# Fitting an antibody to a lysine loop on H protein

A lysine on a loop between two strands is the landmark of this site on the glycine cleavage system H protein of *Chlorobium phaeobacteroides*. All structures and outcomes here are computed, so treat them as plausible predictions that no experiment has checked.

Target: MNFPDDLRYTSDHEWVKVLDDGKVRVGITDFAQSELGDIVFVETKPVGTVLKQQDIFGTVEAVKTVADLFAPVTGKINAVNDALDAAEIVNSSPYDEGWMIEIIVDDPEQVNALMTVQEYKKTVGE

Starting antibody Fv: VH: QVQLVQSGAEVKKPGASVKVSCKASGYTDTSNLIHWVRQAPGQGLEWMGYIDIIRGVAKYNEKFRGKATMTSDTSASTAYMELSSLRSDDTAVYYCARNKKFTAYLLYWGQGTTVTVSS VL: DIVMTQSPSTLSASVGDRVTITCKASQDIGNDLAWYQQKPGKAPKLLISDASSLQSGVPSRFSGSGSGTEFTLTISSLQPDDFATYFCQQYYLLPLTFGQGTKLEIK

Backbone model:
């Protein structure tokens, strides 16, 4: 199972990749997609949505269950991944093609407070 | 600690309805889904469906569509299941349960609510 | 719907015996299989998830094995506290479905 060193993580199994200009990308981890199994639908809130940390930003529907997706940081949705119509990319490429939303971050310290890869691995028993 | 506390036993006549509640408490690694499972006397377990108590969206086992209506009160962290047009074969124990986040096995269970339908 | 078939329906055994309960799925479910114990008047209790993963606080005499369509629950040395009915459950697809149960009676 893969956990990139350059990402930050949440206890809700979201990953966060820091971009330029106070932006981050958000998706679910390889652990989360493996637990869900085959993903059939991803829904997110639209571009322009203002999120507080821990607000639900969307849902993932798999063949066996539905899971809510939580905002890792406070900010505004800047972009949504158009490719999510092919929801299986979240299974095959959770950290690359399977990104879900991009957030313009209000408080950069929230990003710095997220889990490191070492902390996240402990959470999932690795 | 996670707890699911259900409403008390009900005795109803055929044709009536009943509404069972399930109050969830405690922080968890579980989803926001509350499942309902029935067990007729001396019988096995049947999954009836679930409701997302945050979104209020339910998914039903087709066998129970039209019989069961699942609702929620997000501010009270409570799920409800209403059974309509009760018949004697609706006599059962009704459990609520919560799955572990991202999967669908049922980690925590309520104590069960006995519904008895008799003429 | 995925049909889960347990055998035997009733099992009689003595304290100290090794017992095995089987569960067959009507299609391949990978390892999306849970085992539950239920005592009279009580809610089911999760014992095993993912076919073989023992839940915290469950005695190590319980074990699960199998994948695909055939699964087993084993109790290596039966104790008096193990008198109960056991259910398997698949969670590969909705609707979630359970086996009909195996009643374990201790002689």
């Amino acid at each position: 199972m893969n956990f990139p060193d350059d990402l930050r993580y949440t206890s809700d199994h979201e990953w966060v990749k820091v971009l330029d200009d106070g932006k981050v990308r958000v998706g679910i981890t390889d652990f989360a997609q493996s637990e869900l199994g085959d993903i059939v639908f991803v829904e997110t809130k639209p571009v322009g949505t203002v999120l507080k940390q821990q607000d639900i930003f969307g849902t993932v529907e798999a063949v066996k269950t539905v899971a809510d997706l939580f905002a890792p940081v406070t900010g505004k949705i800047n972009a949504v991944n158009d490719a999510l119509d092919a929801a299986e990319i979240v299974n095959s490429s959770p950290y690359d093609e399977g990104w879900m939303i991009e957030i313009i971050v209000d408080d950069p310290e929230q990003v710095n407070a997220l889990m490191t890869v070492q902390e996240y691995k402990k959470t999932v028993g690795e | 600690q996670v707890q699911l506390v259900q409403s008390g036993a009900e005795v109803k006549k055929p044709g009536a309805s009943v509404k069972v509640s399930c109050k969830a408490s405690g922080y968890t690694d579980t989803s926001n889904l509350i499942h309902w499972v029935r067990q007729a006397p001396g019988q096995g377990l049947e999954w009836m469906g679930y409701i997302d108590i945050i979104r209020g969206v339910a998914k039903y086992n087709e066998k129970f569509r039209g019989k069961a209506t699942m609702t929620s009160d997000t501010s009270a962290s409570t799920a409800y299941m209403e059974l309509s047009s009760l018949r004697s074969d609706d006599t059962a124990v009704y459990y609520c349960a919560r799955n572990k986040k991202f999967t669908a096995y049922l980690l925590y269970w309520g104590q069960g609510t006995t519904v008895t339908v008799s003429s | 719907d995925i049909v889960m078939t347990q055998s035997p329906s009733t099992l009689s055994a003595s304290v100290g015996d090794r017992v095995t309960i089987t569960c067959k799925a009507s299609q391949d479910i990978g390892n999306d299989l849970a085992w539950y114990q239920q005592k009279p008047g009580k809610a089911p209790k999760l014992l095993i998830s993912d076919a073989s993963s023992l839940q915290s606080g469950v005695p190590s005499r319980f074990s699960g094995s199998g994948s695909g369509t055939e699964f087993t629950l084993t109790i290596s040395s039966l104790q008096p506290d193990d008198f109960a009915t056991y259910f398997c459950q698949q969670y590969y697809l909705l609707p979630l479905t359970f086996g009909q149960g195996t009643k374990l009676e201790i002689k």

Numbering is sequential along each chain. Binder residues are marked VH or VL, and all others belong to the target. The landmark lysine, K64, starts out paired with VL D32, while VH F102 rests against H13, A32, L36 and A67. Each mutant is built from and compared with the reference, the best design so far.

## The CDR3 loops

Problem: What follows from combining VH F102I, VH T103H and VL Y92D?

Solution: Computed binding goes down sharply, and no reliable complex emerges. In the reference, VH F102 covers a largely nonpolar patch, the VH T103 backbone hydrogen-bonds to T65, and VL Y92 grazes V63 and K64. Any of the swaps could be responsible.

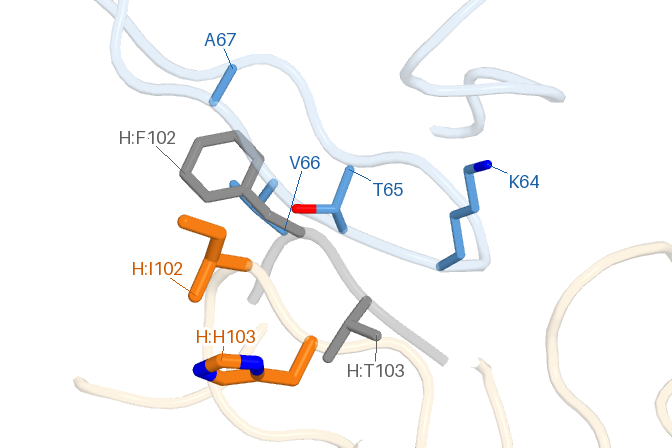
VH F102I and T103H near target K64 to A67, with the old binder overlaid on the new pose, old side chains gray, new ones orange and target residues blue. The close-ups each come from a single predicted structure, whose polar contacts are dashed; some don't hold up in repeat predictions, and the text doesn't count them.

Problem: How does VH F102N with VL L93Q fare?

Solution: This mutant is expected to be a far weaker binder. Its placement is uncertain, but polar amides probably substitute poorly for the phenyl ring against L36, the leucine against V63, or both.

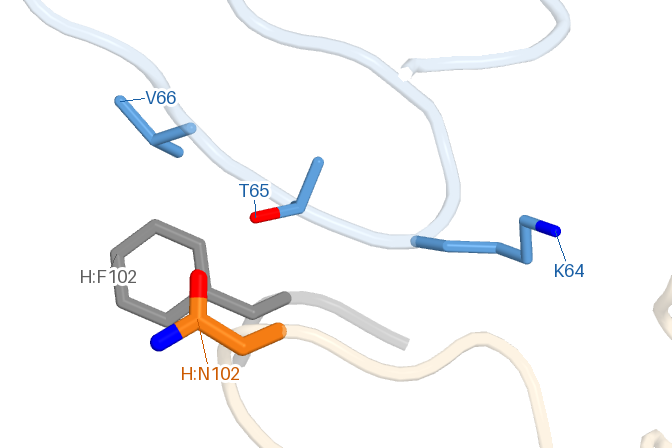
VH F102N in overlay, with target K64, T65 and V66.

Problem: What about VH F102L, VL Y92K and VL L94I?

Solution: Computed binding holds about level, so the reference stays. VH L102 gives up A67 and a backbone hydrogen bond to L36, but still touches H13, A32 and L36 and adds F31 and E35. VL K92 remains peripheral, and VL I94 still lies against K64. An aromatic ring seems dispensable at VH 102.

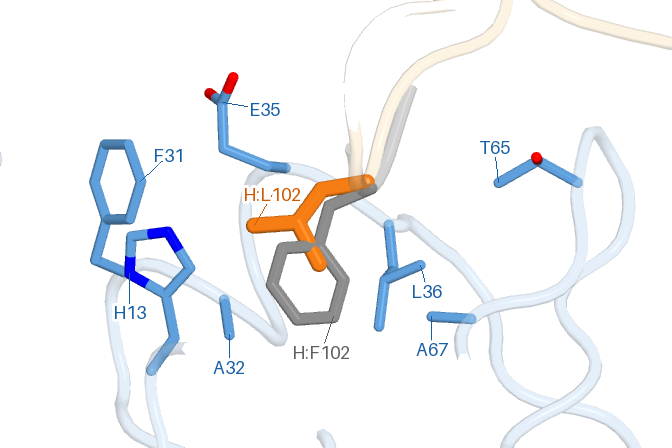
VH F102L among target H13, F31, A32, E35 and L36.

## Along the target's strands

Problem: Suppose VH F102L comes with VH D52N. What happens?

Solution: The mutant is expected to be a stronger binder and becomes the reference. VH D52 puts a negative charge near D68, whereas neutral asparagine hydrogen-bonds to it. VH L102 again meets the helix, and VL L94 gains a backbone hydrogen bond with V63. Relief of repulsion is a likely contributor, though neither swap is tested alone.

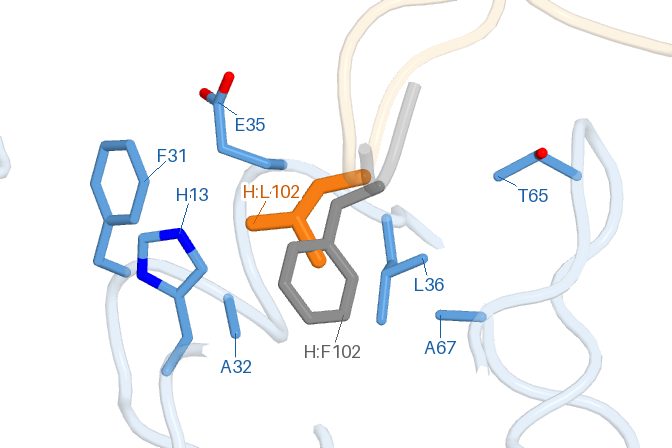
VH F102L beside target H13, F31, E35 and L36.

Problem: What does VH N99D do alone?

Solution: Computed binding goes up slightly, and the swap is kept. Both side chains only brush T65, so the contacts do not explain the gain.

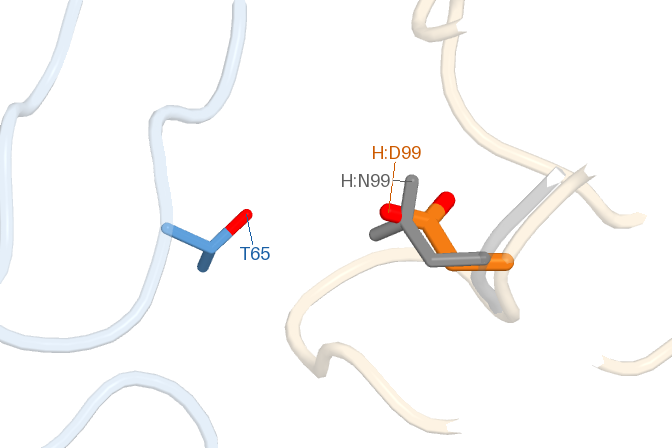
VH N99D beside target T65.

Problem: How do VH N52T and VL L94I compare with the reference?

Solution: Predicted binding is much the same, and neither is adopted. VH T52 loses the hydrogen bond to D68, while VL I94 preserves the contacts with V63 and K64. This suggests that avoiding a negative charge at VH 52 matters more than making that bond.

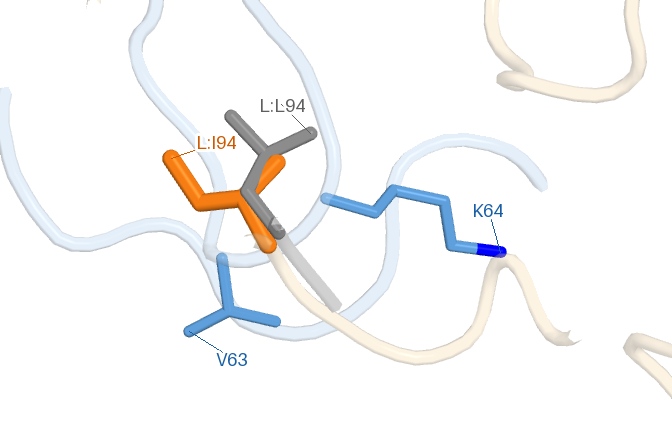
VL L94I with target V63 and K64.

Problem: What is the effect of VH K59W?

Solution: A weaker binder is expected. The lysine only just reaches E61 in this reference, and tryptophan finds no lasting contact. Losing a positive charge near that glutamate may be the cost, since charges attract without close packing.

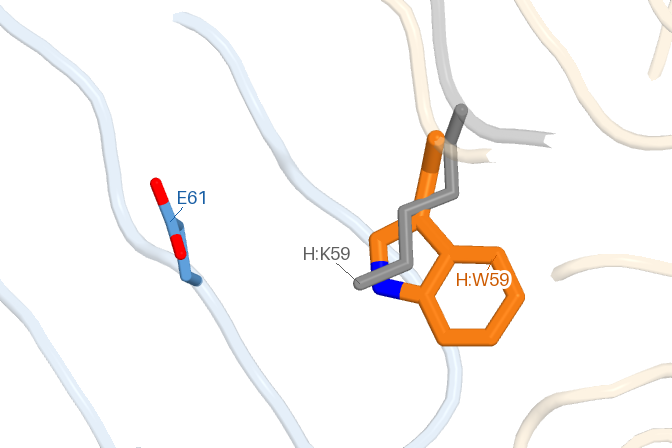
VH K59W near target E61.

Problem: Where does VH L33A with VH L106F lead?

Solution: Computed binding goes down. Alanine gives up leucine's close fit against V66, and neither residue at VH 106 steadily touches the target. The binder shifts: VH S31 reaches T65 and V66, and VH Y50 bonds to E61, but VH N52 leaves D68, VH R55 leaves T59 and VL L93 leaves V63. The effects of the swaps cannot be separated here.

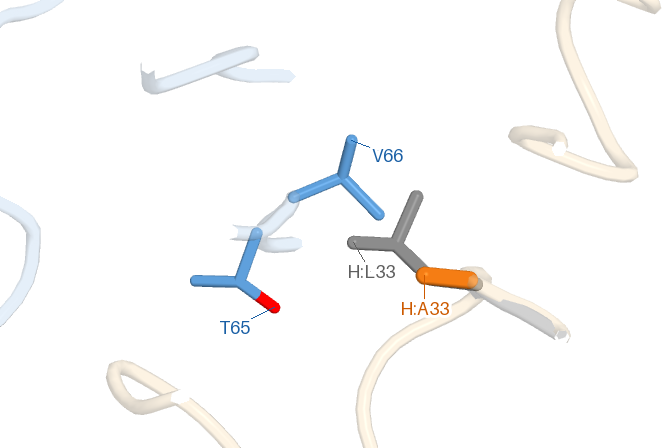
VH L33A in overlay, with target T65 and V66.

Problem: What results from VH R55W, VH D99K and VL L93Y?

Solution: The mutant is expected to be a much weaker binder, with no dependable pose. Bulky rings replace the side chains lying against T59 and V63, and the charge near T65 reverses. Crowding or charge could be at fault.

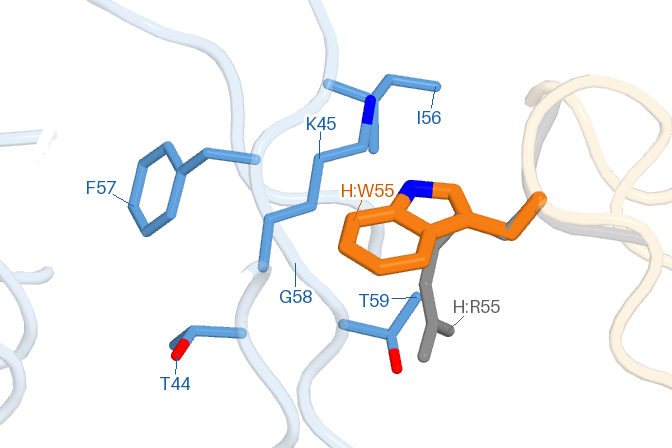
VH R55W in overlay, with target T44, K45 and I56 to T59.

## The lysine loop and the neighboring helix

Problem: Does VH D99Q change computed binding?

Solution: It goes down. Glutamine makes a hydrogen bond to T65, which aspartate hardly reaches, but VL L93 loses its packing with V63 and VL L94 with K64. The new bond apparently fails to repay those losses.

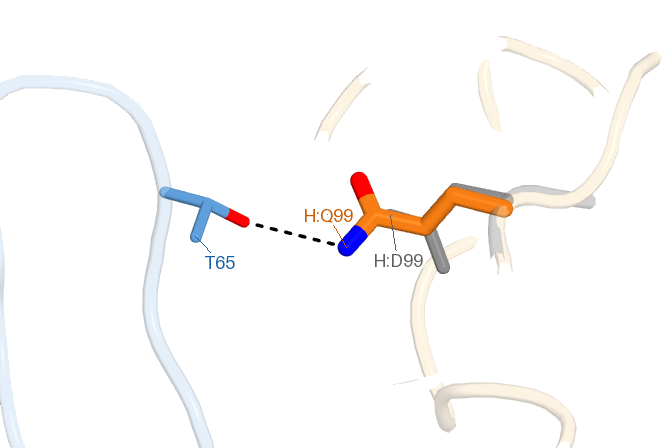
VH D99Q beside target T65.

Problem: How does VL L94Y fare?

Solution: Computed binding drops steeply, leaving no trustworthy pose. The leucine lies along K64 while its backbone hydrogen-bonds to that of V63. So close an approach may leave too little room for tyrosine.

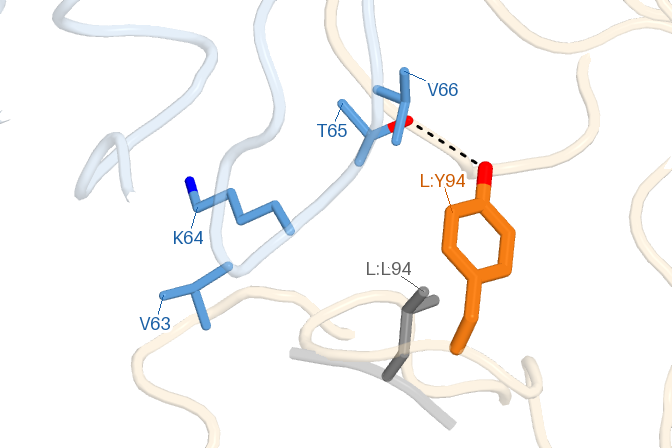
VL L94Y with target V63 to V66.

Problem: What happens with VH L102E?

Solution: A far weaker binder is expected, and the complex cannot be placed with confidence. Leucine nestles against H13, F31, A32, E35 and L36. A carboxylate there would probably have to shed water and sit near the like charge of E35.

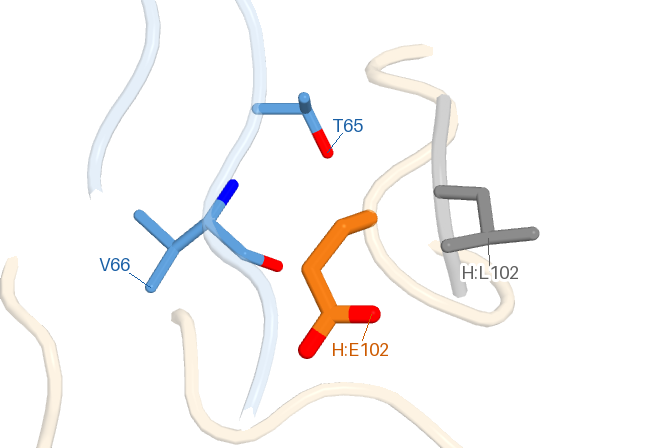
VH L102E in overlay, with target T65 and V66.

Problem: What do VH I54E and VH A104G do together?

Solution: Computed binding goes far down, with no convincing pose. The original residues only skim I56 and K64, respectively, so their contacts explain little. A new acid near D68 and a floppier CDR-H3 are both possible causes.

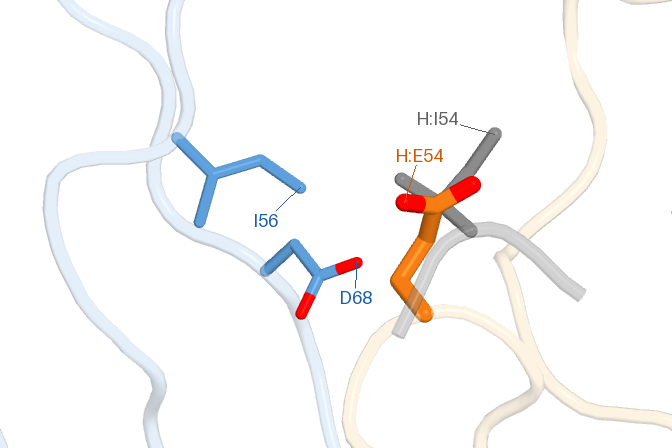
VH I54E with target I56 and D68.

Problem: How does VH Y50I with VL L93V compare?

Solution: Computed binding scarcely moves, and the reference stands. VL V93 still covers V63, so a smaller nonpolar side chain seems adequate. V66 loses its packing with both VH 50 and VH L33, at no evident net cost in this pair.

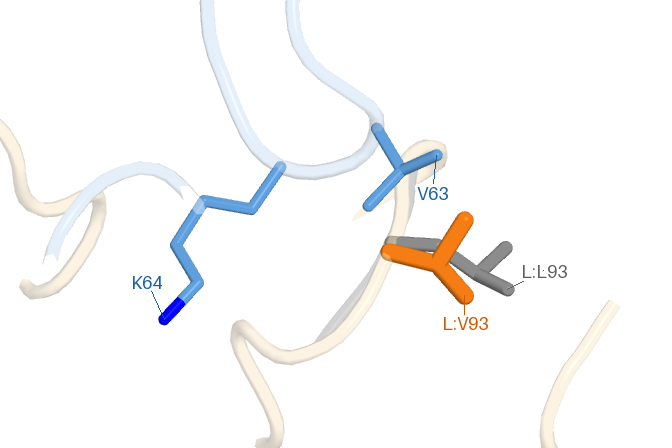
VL L93V with target V63 and K64.

Problem: What comes of VH L102H with VL Y92I?

Solution: This is expected to be a much weaker binder. VH H102 gains a backbone hydrogen bond to L36 but loses F31, while VL I92 stays at the margin. VL Y91 settles against K64, but VH L33 and VH Y50 come away from V66. Histidine may be too polar for the helix patch, although its effect is not isolated.

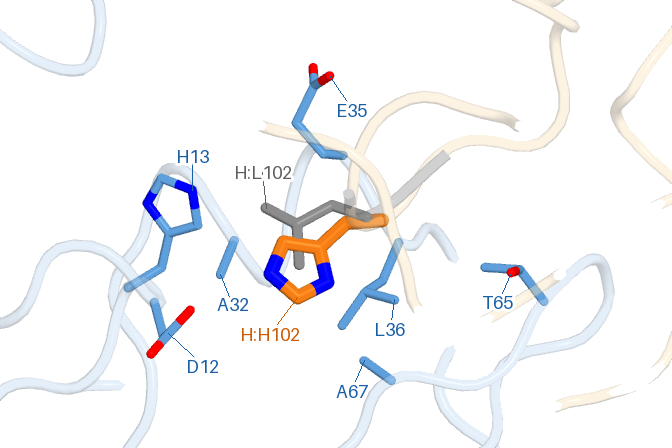
VH L102H among target H13, A32, E35 and L36.

## Across the loop and its flanking strands

Problem: What follows from VH L33A, VL Y91D and VL L94V?

Solution: Computed binding goes up, and this mutant becomes the reference. Where tyrosine only grazes K64, VL D91 forms a salt bridge and a backbone hydrogen bond, and VL D32 loses its own bridge to that lysine. VL V94 lies against V63 and K64, without the earlier backbone bond.

With the smaller VH A33, the binder sits differently. VH S31 meets T65 and V66, and VH Y50 bonds to the A62 backbone, while VH N52 leaves D68 and VH R55 leaves T59. The VL swaps may suit this shifted pose, but this mutant cannot apportion the credit.

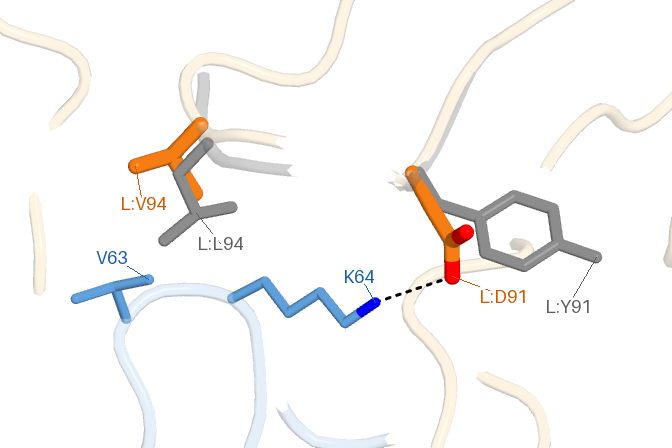
VL L94V and Y91D in overlay, with target V63 and K64.

Problem: How do VH S31W, VH H35Q and VH R55W fare together?

Solution: Computed binding falls a long way. VH W55 touches E43 and T59 but cannot replace arginine's salt bridges to E43 and E61. VH N52 and VH K59 also lose their bonds to E61, and VH W31 lacks serine's bond to T65. New hydrogen bonds, including VH Q35 to the K64 backbone and VH Y50 to E61, apparently do not compensate.

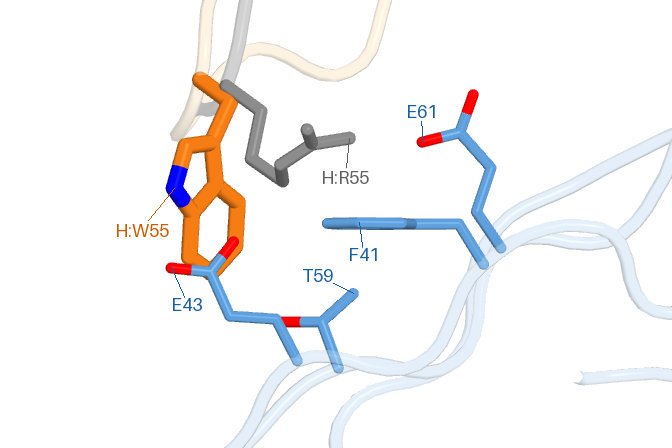
VH R55W with target F41, E43, T59 and E61.

Problem: What about VH A33F, VH R55K and VH A104Q?

Solution: The prediction is a far weaker binder with no settled pose. Larger side chains replace the alanines beside V66 and K64 and may crowd the loop. Lysine keeps the charge at VH 55 but lacks arginine's broad hydrogen-bonding tip. No single cause can be assigned.

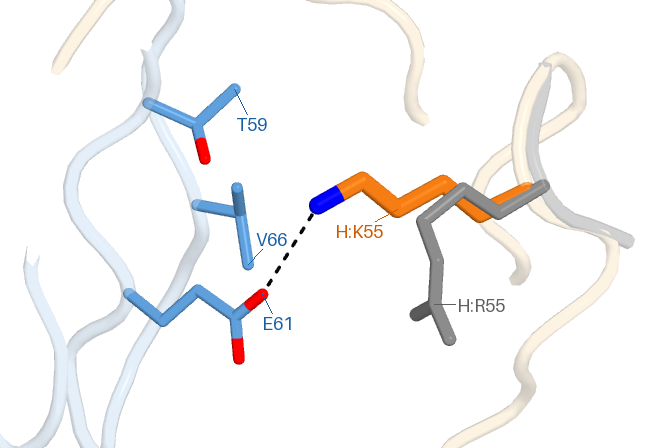
VH R55K in overlay, with target T59, E61 and V66.

Problem: What does VH A33L do alone?

Solution: Computed binding goes down. Leucine rests on V66 again and the older contacts return: VH N52 with D68, VH R55 with T59 and VL D32 with K64. VH S31 loses T65 and V66, and VH Y50 loses its bond to A62. Alanine thus helps in this background, probably by allowing the shift. Its earlier setback may reflect VH L106F or the absence of the VL swaps.

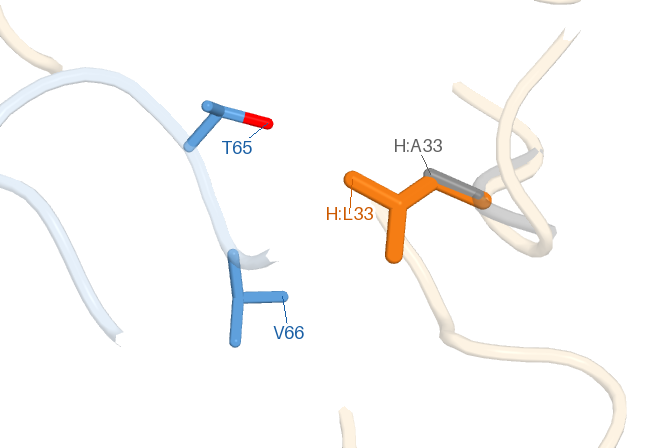
VH A33L in overlay, with target T65 and V66.

## The whole interface

The best design carries VH L33A, D52N, N99D and F102L with VL Y91D and L94V. It is expected to be a far stronger binder than the start, and its interface is predicted with confidence.

Final Fv: VH: QVQLVQSGAEVKKPGASVKVSCKASGYTDTSNAIHWVRQAPGQGLEWMGYINIIRGVAKYNEKFRGKATMTSDTSASTAYMELSSLRSDDTAVYYCARDKKLTAYLLYWGQGTTVTVSS VL: DIVMTQSPSTLSASVGDRVTITCKASQDIGNDLAWYQQKPGKAPKLLISDASSLQSGVPSRFSGSGSGTEFTLTISSLQPDDFATYFCQQDYLVPLTFGQGTKLEIK

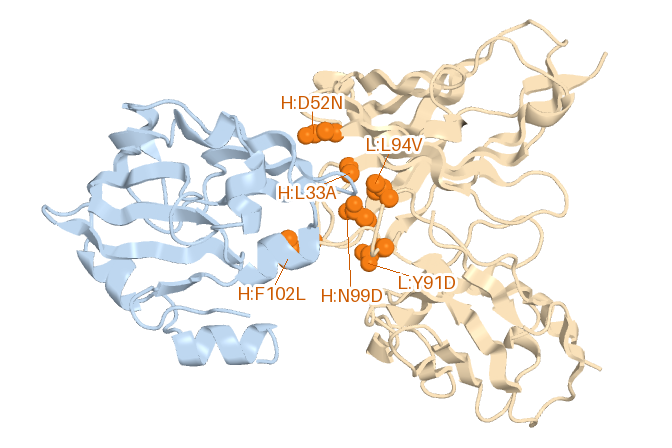
The final complex, with the target pale blue, the binder pale orange and side chains that differ from the start as orange spheres.

At the lysine loop, the predictions favor an acidic partner for K64, here VL D91, with compact nonpolar neighbors at VL 94 and VH 104. On the patch formed by H13, F31 and L36, they favor leucine or phenylalanine at VH 102. Every mutant with a polar residue there fares far worse, though only glutamate is tested alone, and the combination containing isoleucine does poorly too.

Along the strands, the favored design meets E43 and E61 with the positive charges of VH R55 and VH K59 and keeps VH 52 neutral. VH S31 and VH D99 hydrogen-bond to T65, VH N32 bonds to D68, and VH Y50 lies across K64 to V66. Alongside the VL swaps, a small residue is preferred at VH 33.

The predictions argue against acids facing the target's acids, a bulky ring at VL 94, and trading the positive charges of CDR-H2 for tryptophan.